# Substitutions in a minibinder against a class I SAM-dependent methyltransferase

The target is a class I SAM-dependent methyltransferase from Pseudomonadota.

Target sequence: MDTKDVTEANREAWEEAAPRHAAQNQKNLVTSFRDPAFSLLEDIEVVRLKAIGIEGKDVAQVCCNNGRELICVKRMGAARCVGFDGAQGFVDQARELAEAAQADCEFVCTNIYDMDPAHQGCFDVVVITIGVISWMPDLQAFFDILGNLLRPGGVLFIHEHHPILEMMKPGDPDDPVEFELSYFDKNPYVETGGLDYYSGETYDAKPATSFLHTMAEVIMAGLQTGMAVEHFEERPQHISNTWWNVEKQIDGFPMSYTLILRKQG

Starting binder: SQQLEEMIEETEEAIEQLEEARESVDEEDAEILSEFIEFLKEYLESLEEMLETIGKENYSSKTTRKGLNLEHKEVMKIARHYLEKFG

Structure prediction before any mutation:
Amino acid sequence: MDTKDVTEANREAWEEAAPRHAAQNQKNLVTSFRDPAFSLLEDIEVVRLKAIGIEGKDVAQVCCNNGRELICVKRMGAARCVGFDGAQGFVDQARELAEAAQADCEFVCTNIYDMDPAHQGCFDVVVITIGVISWMPDLQAFFDILGNLLRPGGVLFIHEHHPILEMMKPGDPDDPVEFELSYFDKNPYVETGGLDYYSGETYDAKPATSFLHTMAEVIMAGLQTGMAVEHFEERPQHISNTWWNVEKQIDGFPMSYTLILRKQG
Amino acid sequence: SQQLEEMIEETEEAIEQLEEARESVDEEDAEILSEFIEFLKEYLESLEEMLETIGKENYSSKTTRKGLNLEHKEVMKIARHYLEKFG
């Protein structure tokens, strides 16, 4: 599949889904963000961002969705904060949340593979959270873009589901633990109705395509961009209950990770 | 599904706790809590409808399960925020 065709289809699928997500929780998020103490960051993300020294830093979040995490990063004392997402509906939500939070965050609607060169070298920290890497058909090009956003000495922070889970069949605690894909499967995973479970409609949704990128491929993409591993931690904590069967039935299975990559110049 | 059953139970508990918290706050804060409680009740209904659907069909999409679980986690974080603030 052509990278441009895949990313355009994924962008269109998320554009279709964005208003539905707004209807589910946007009003409550707006109200919550009026409270300056409100935060949606995971404890481990707070720990890692403090260790990075986020205060006073210029931060980008790539694939920021409705910006809720970036706003929380701004509240931790970050300086300039810019969020990038391909879905205009999410960017619109993000601007509304930032206004409610009185957080001076900027949001840019763009296909990530078409990143404006004007952003190059503008950030001390780039943040990637759950639900981003598996959507990227060209992993190396994606990491090159992330690295180009960074100043020399800047860091890329990643907190994601462990990619080994993508080979596992999802399930509830009593469902059998089964392998569904090879960990090395390079075939795109195409879905036509999976982005908005509330719709209930049987229609030809725009296709959404995801990819299994192994842990080694993720780390090597960072190294080949000119970064070095500063921190890598595999964790038994589930970010979601998608593979609840694996978590409940297999002690010590790697469920998530944090990775910090430092740009070497 | 056990996942949806757990989400339903957590949502029901949050509603009960927030209804109790609402009784001890001023009118302005009670309105904020009432709006969130109404959202939780609508959310609960949609979870119950999904549970009925899944009991008749295989609900296997990875993307849908990831999205649902992340949304539920966010909803519960908001509930916890209100309980800490007003409870």
């Amino acid at each position: 599949m052509d990278t441009k065709d895949v990313t355009e289809a994924n962008r269109e699928a998320w554009e279709e889904a964005a208003p539905r997500h707004a209807a589910q929780n946007q009003k409550n998020l707006v109200t919550s963000f009026r409270d300056p103490a409100f935060s949606l960051l995971e404890d481990i993300e707070v720990v890692r961002l403090k260790a990075i020294g986020i205060e006073g830093k210029d931060v980008a979040q790539v694939c920021c969705n409705n910006g809720r995490e970036l706003i929380c990063v701004k509240r931790m004392g970050a300086a300039r904060c810019v969020g990038f997402d391909g879905a205009q509906g999410f960017v619109d939500q993000a601007r509304e949340l930032a206004e409610a939070a009185q957080a001076d965050c900027e949001f840019v609607c763009t296909n990530i593979y078409d990143m404006d060169p004007a952003h190059q070298g503008c950030f001390d920290v780039v943040v990637i959270t759950i639900g981003v890497i598996s959507w990227m058909p060209d992993l190396q090009a994606f990491f090159d873009i992330l690295g180009n956003l960074l100043r020399p000495g800047g860091v890329l922070f990643i907190h994601e589901h462990h990619p080994i889970l993508e080979m596992m069949k999802p399930g509830d605690p009593d469902d059998p633990v089964e392998f569904e894909l090879s960990y090395f499967d390079k075939n795109p995973y195409v879905e036509t109705g999976g982005l908005d479970y509330y719709s209930g409609e049987t229609y030809d949704a725009k296709p959404a395509t995801s990819f299994l990128h192994t842990m080694a491929e993720v780390i090597m993409a960072g190294l080949q961009t000119g970064m070095a591993v500063e921190h890598f931690e595999e964790r038994p904590q589930h970010i979601s209950n998608t593979w609840w069967n694996v978590e409940k039935q297999i002690d010590g299975f790697p469920m998530s990770y944090t990775l910090i990559l430092r740009k070497q110049g | 599904s056990q996942q949806l059953e757990e989400m339903i139970e957590e949502t029901e508990e949050a509603i009960e706790q927030l209804e109790e918290a609402r009784e001890s706050v001023d009118e302005e804060d009670a309105e904020i809590l009432s709006e969130f409680i109404e959202f939780l009740k609508e959310y609960l209904e949609s979870l119950e409808e999904m549970l009925e659907t899944i009991g008749k069909e295989n609900y296997s999409s990875k993307t849908t399960r990831k999205g649902l679980n992340l949304e539920h986690k966010e909803v519960m974080k908001i509930a916890r925020h209100y309980l800490e603030k007003f409870g």

All structures and outcomes here are computed predictions, and none has been confirmed by experiment.

## S1N + K66A + E74D

This mutant underperforms the starting design in silico and is dropped. Binder position 1 only grazes the target either way, but helix 4 gives up a good deal. A66 loses the lysine's salt bridge to target E166 and its packing against H161 and W243. The shorter D74 still pairs with target R68 but no longer reaches L29 or L40. Either loss could be responsible.

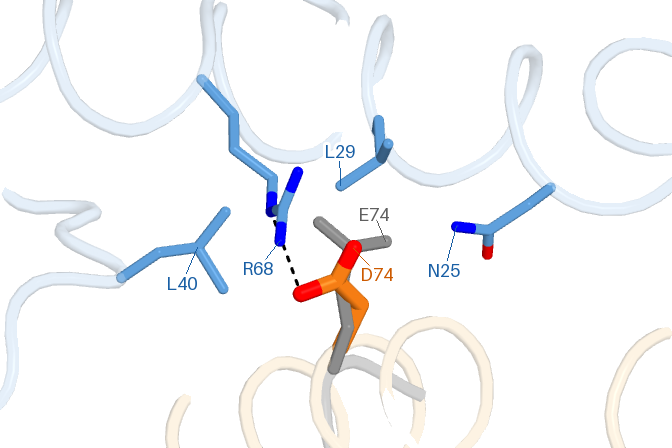
E74D beside target N25, L29, L40 and R68, with the old side chain gray, the new one orange and target residues blue. The close-ups each come from a single predicted structure, whose polar contacts are dashed; a bond that most other predictions lack is treated as absent in the text.

## E42D

The calculation is indifferent to E42D, so the starting design stays. Neither acid at this helix 2 position holds a steady contact with the target. Binder E74 stops packing against target R68, at no evident cost.

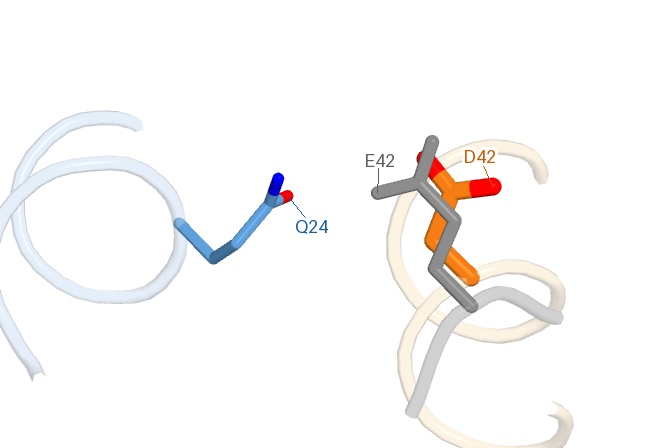
E42D near target Q24.

## E35Y

E35Y performs about as well as the starting design and is not kept. On helix 2, the glutamate only brushes target K27, whereas the tyrosine lies against K27 and N28. Extra contact with these polar residues apparently earns little.

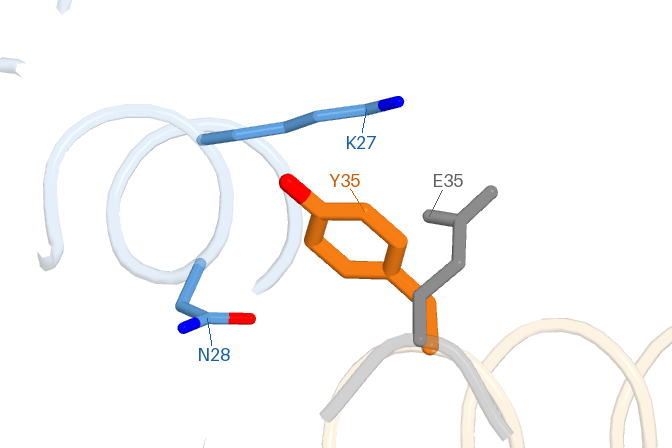
E35Y with target K27 and N28.

## Y59F

Y59F is favored by the calculation and becomes the running best. The tyrosine, on helix 3, has no stable partner on the target. The phenylalanine packs against target Y197, and binder T63 picks up target W14. Removing the hydroxyl plausibly lets the ring settle against an aromatic surface without burying a polar group.

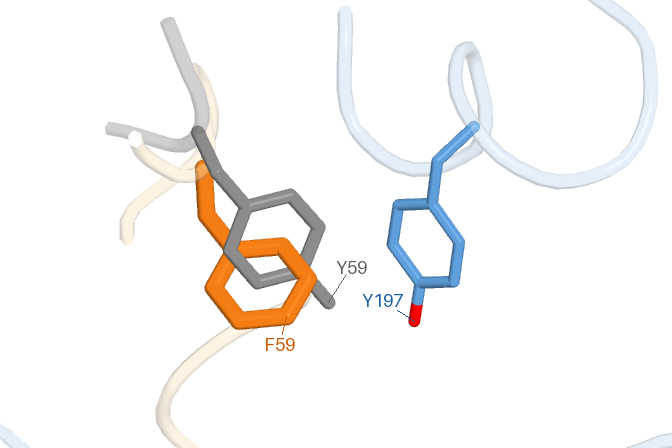
Y59F with target Y197.

## Q2K + Y43H + K62W

This combination is strongly disfavored and is discarded. Near the binder's N-terminus, K2 trades the glutamine's hydrogen bonds to target D172 and D174 for a salt bridge to D174. Binder H43 loses the tyrosine's contact with target H21. On helix 4, W62 lies against target P170, E191 and T242 but cannot replace the lysine's salt bridges to E166 and E180. The whole binder shifts, so the damage is hard to assign.

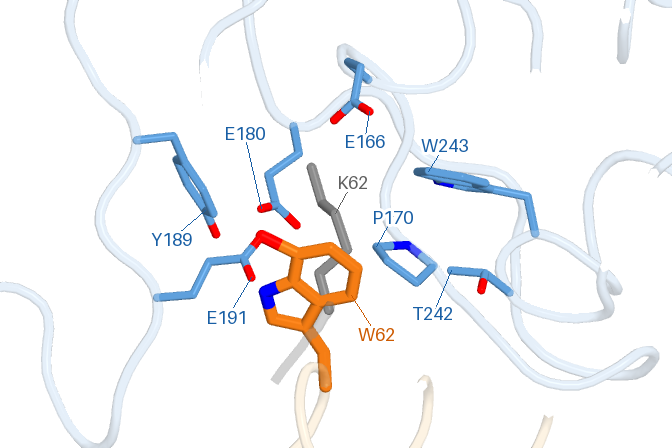
K62W among target E166, P170, E180, Y189, E191, T242 and W243.

## E71F

E71F outperforms the running best in silico and is carried forward alongside Y59F. The helix 4 glutamate hydrogen bonds to target H21, while the phenylalanine packs against N25, Y197 and Y198. A ring probably suits these tyrosines better than a carboxylate does, enough to outweigh both the lost hydrogen bond and binder M50 losing touch with them.

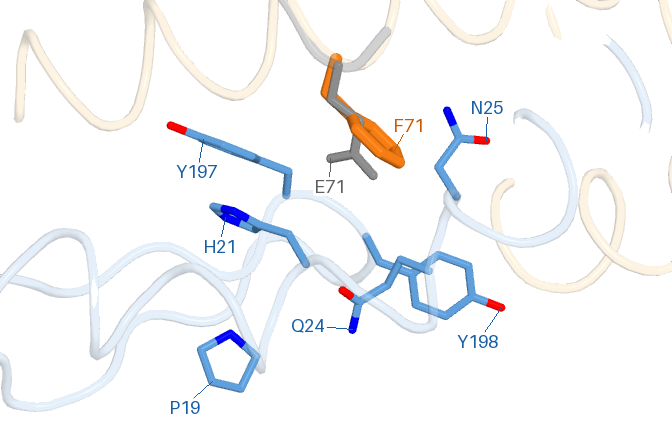
E71F among target P19, H21, Q24, N25, Y197 and Y198.

## F36V + E74K + Y82F

The calculation disfavors this mutant heavily, and it is set aside. No reliable pose emerges, so only the old contacts can guide us. Binder F36 rests on target N28, binder Y82 hydrogen bonds to target S32, and binder E74 engages target N25, L29, L40 and R68. A lysine facing R68 would turn attraction into repulsion, which makes E74K a natural but unproven suspect.

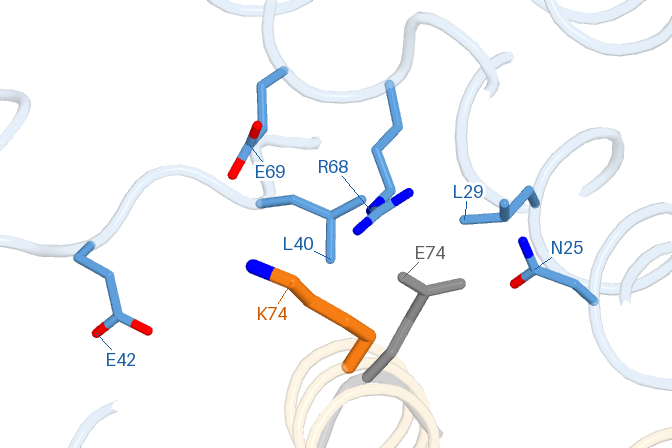
E74K with target N25, L29, L40, E42, R68 and E69.

## K62N

K62N underperforms in silico, leaving the running best in place. The asparagine keeps the contact with target P170 and the backbone hydrogen bond to E191. It loses the salt bridges to target E166 and E180 and the packing on W243. In this otherwise unchanged binder, a long cation seems to serve the acidic patch better than a short amide.

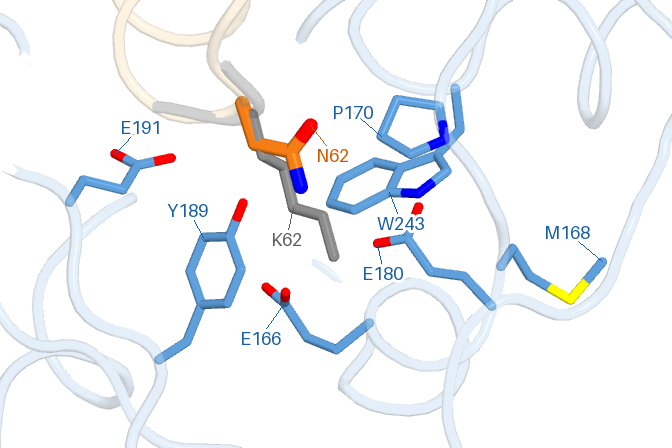
K62N with target E166, M168, P170, E180, Y189, E191 and W243.

## E42D + K62P + K66L

This mutant comes out roughly level with the running best and is not adopted. Binder D42 again has no steady partner. Binder P62 retains only target P170, and binder L66 merely skims target I130, S240 and T242, so both lysines' salt bridges are gone. Proline may suit the start of helix 4, and binder T63 gains target W14, but the contacts do not really explain the tolerance. Those salt bridges are evidently dispensable in some settings.

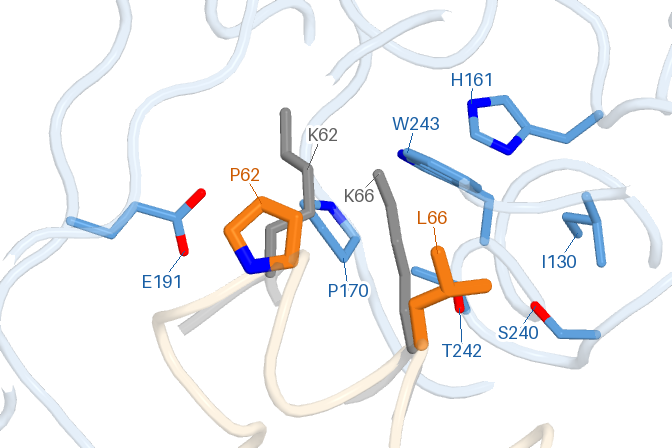
K62P and K66L with target I130, H161, P170, E191, S240, T242 and W243.

## Y43L + N58V

The pair is favored by the calculation, and both substitutions join the running best. Neither old side chain has a steady target contact at this stage. On helix 2, L43 now packs against target Y198, while V58 on helix 3 just reaches target T202. Binder S46 and R65 also gain hydrogen bonds to the target backbone, although binder K66 loses its salt bridge. More nonpolar cover for the target's tyrosines is a plausible explanation, but neither substitution is tested alone.

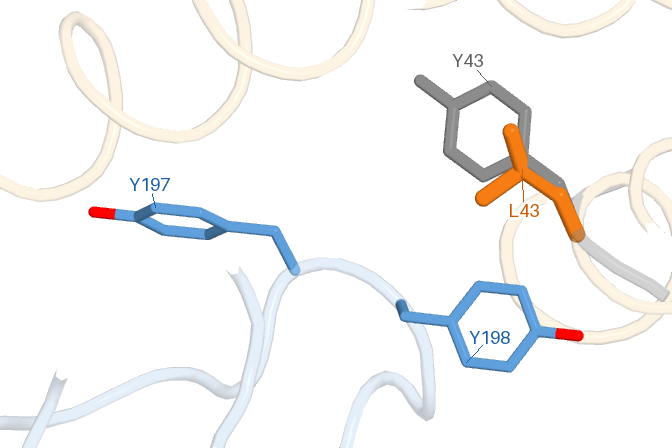
Y43L with target Y197 and Y198.

## K66M

K66M makes no appreciable difference in silico, so the lysine stays. By now it packs only against target H161, and methionine lies against I130, T242 and W243 instead. Meanwhile, binder K62 loses contacts with target E166, P170 and E180. Gains and losses may cancel, and as with leucine, position 66 appears to manage without a charge.

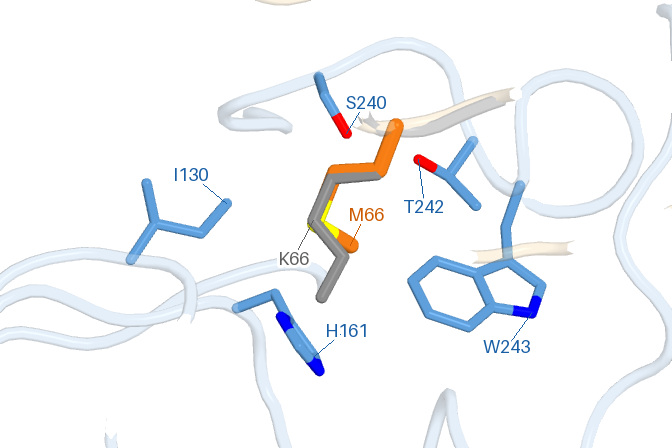
K66M with target I130, H161, S240, T242 and W243.

## E6P + Y82W

This mutant is disfavored by the calculation and goes no further. Binder P6 keeps the glutamate's contact with target W244 and adds P173. At the far end of helix 4, W82 packs against target T31 and S32, which the tyrosine touches only lightly in the running best. However, the binder moves, and its Q2 comes away from target D172 and P173. Proline may distort helix 1, or the larger ring may displace helix 4.

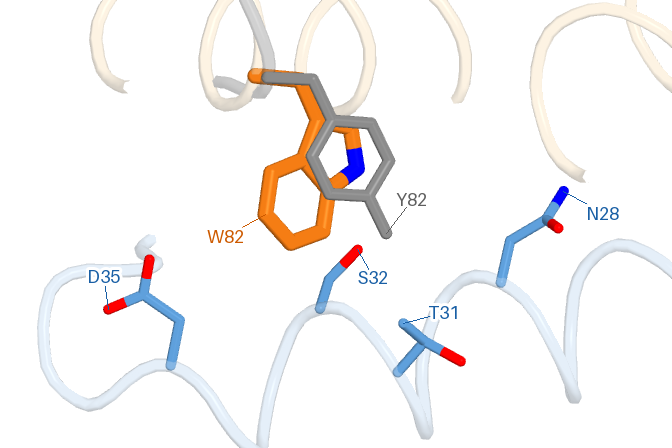
Y82W with target N28, T31, S32 and D35.

## M50F + G55P + N69D

These substitutions together outperform the running best in silico and are all kept. On helix 2, F50 exchanges the methionine's contact with target G200 for packing against W14 and Y197. Binder P55 only grazes target T7 and may stiffen its own loop. On helix 4, D69 keeps the asparagine's packing against target S240 and N241 and adds hydrogen bonds to the backbone and side chain of N241. The aromatic packing and the new polar anchor could both contribute.

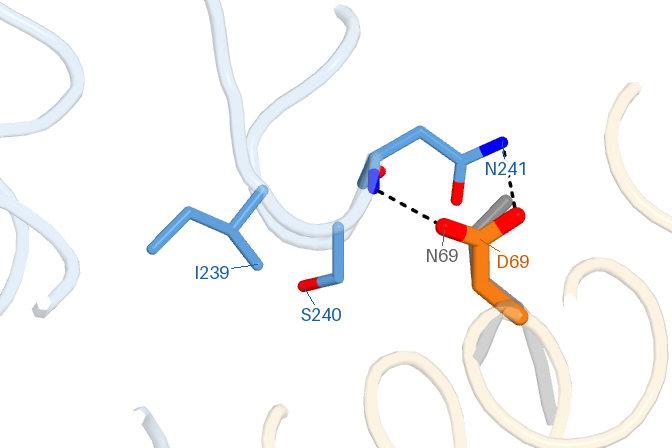
N69D with target I239, S240 and N241.

## F39M + D69N + Y82F

This mutant underperforms by a wide margin in silico and is not retained. On helix 2, M39 leaves target Q24 for K27 and T31 while staying on N28. Binder N69 keeps the hydrogen bond to the backbone of target N241 but loses the one to its side chain. Binder F82 still touches target S32 but has no hydroxyl to bond with it. The binder's Q2 and Q3 lose hydrogen bonds too, so the penalty may have several sources.

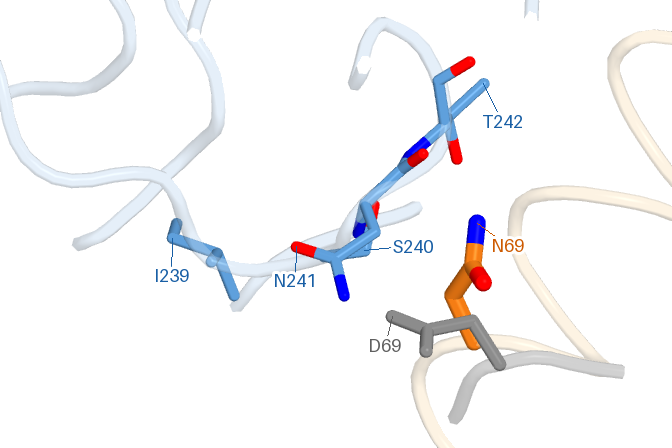
D69N with target I239, S240, N241 and T242.

## The resulting design

The best design overall carries Y43L + M50F + G55P + N58V + Y59F + N69D + E71F. It is strongly favored over the starting design, and its interface is predicted with confidence.

Final binder: SQQLEEMIEETEEAIEQLEEARESVDEEDAEILSEFIEFLKELLESLEEFLETIPKEVFSSKTTRKGLDLFHKEVMKIARHYLEKFG

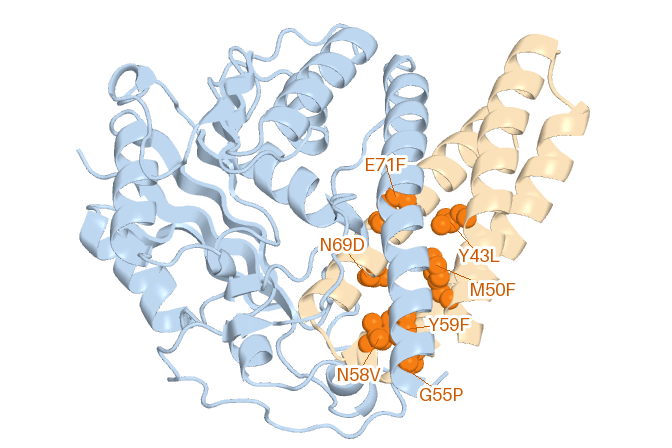
The final complex, with the target pale blue, the binder pale orange and side chains that differ from the start as orange spheres.

## What this target wants

Above all, the predictions favor nonpolar side chains against the target's W14, H21, Y197 and Y198. Phenylalanine at binder positions 59 and 71 has the clearest support, since each helps on its own. Binder F50 and L43 extend that surface, though each arrives with other substitutions.

Helix 4 carries most of the polar interface. The modelled complex pairs binder K62 with target E166, R65 with target D172, and D69 with target N241. Further along, binder E74 meets target R68, K77 meets target E42, Y82 meets target S32, and H81 and K85 meet target D35. On helix 1, binder Q2 holds the target's D172–D174 loop.

The predictions argue against asparagine at binder position 62, although proline there passes in combination. They also counsel keeping the long acid at 74 and the tyrosine at 82, and avoiding proline at 6, with the caveat that these positions change only alongside others. The substitutions tried at binder positions 35 and 42, and methionine at 66, bring no predicted gain.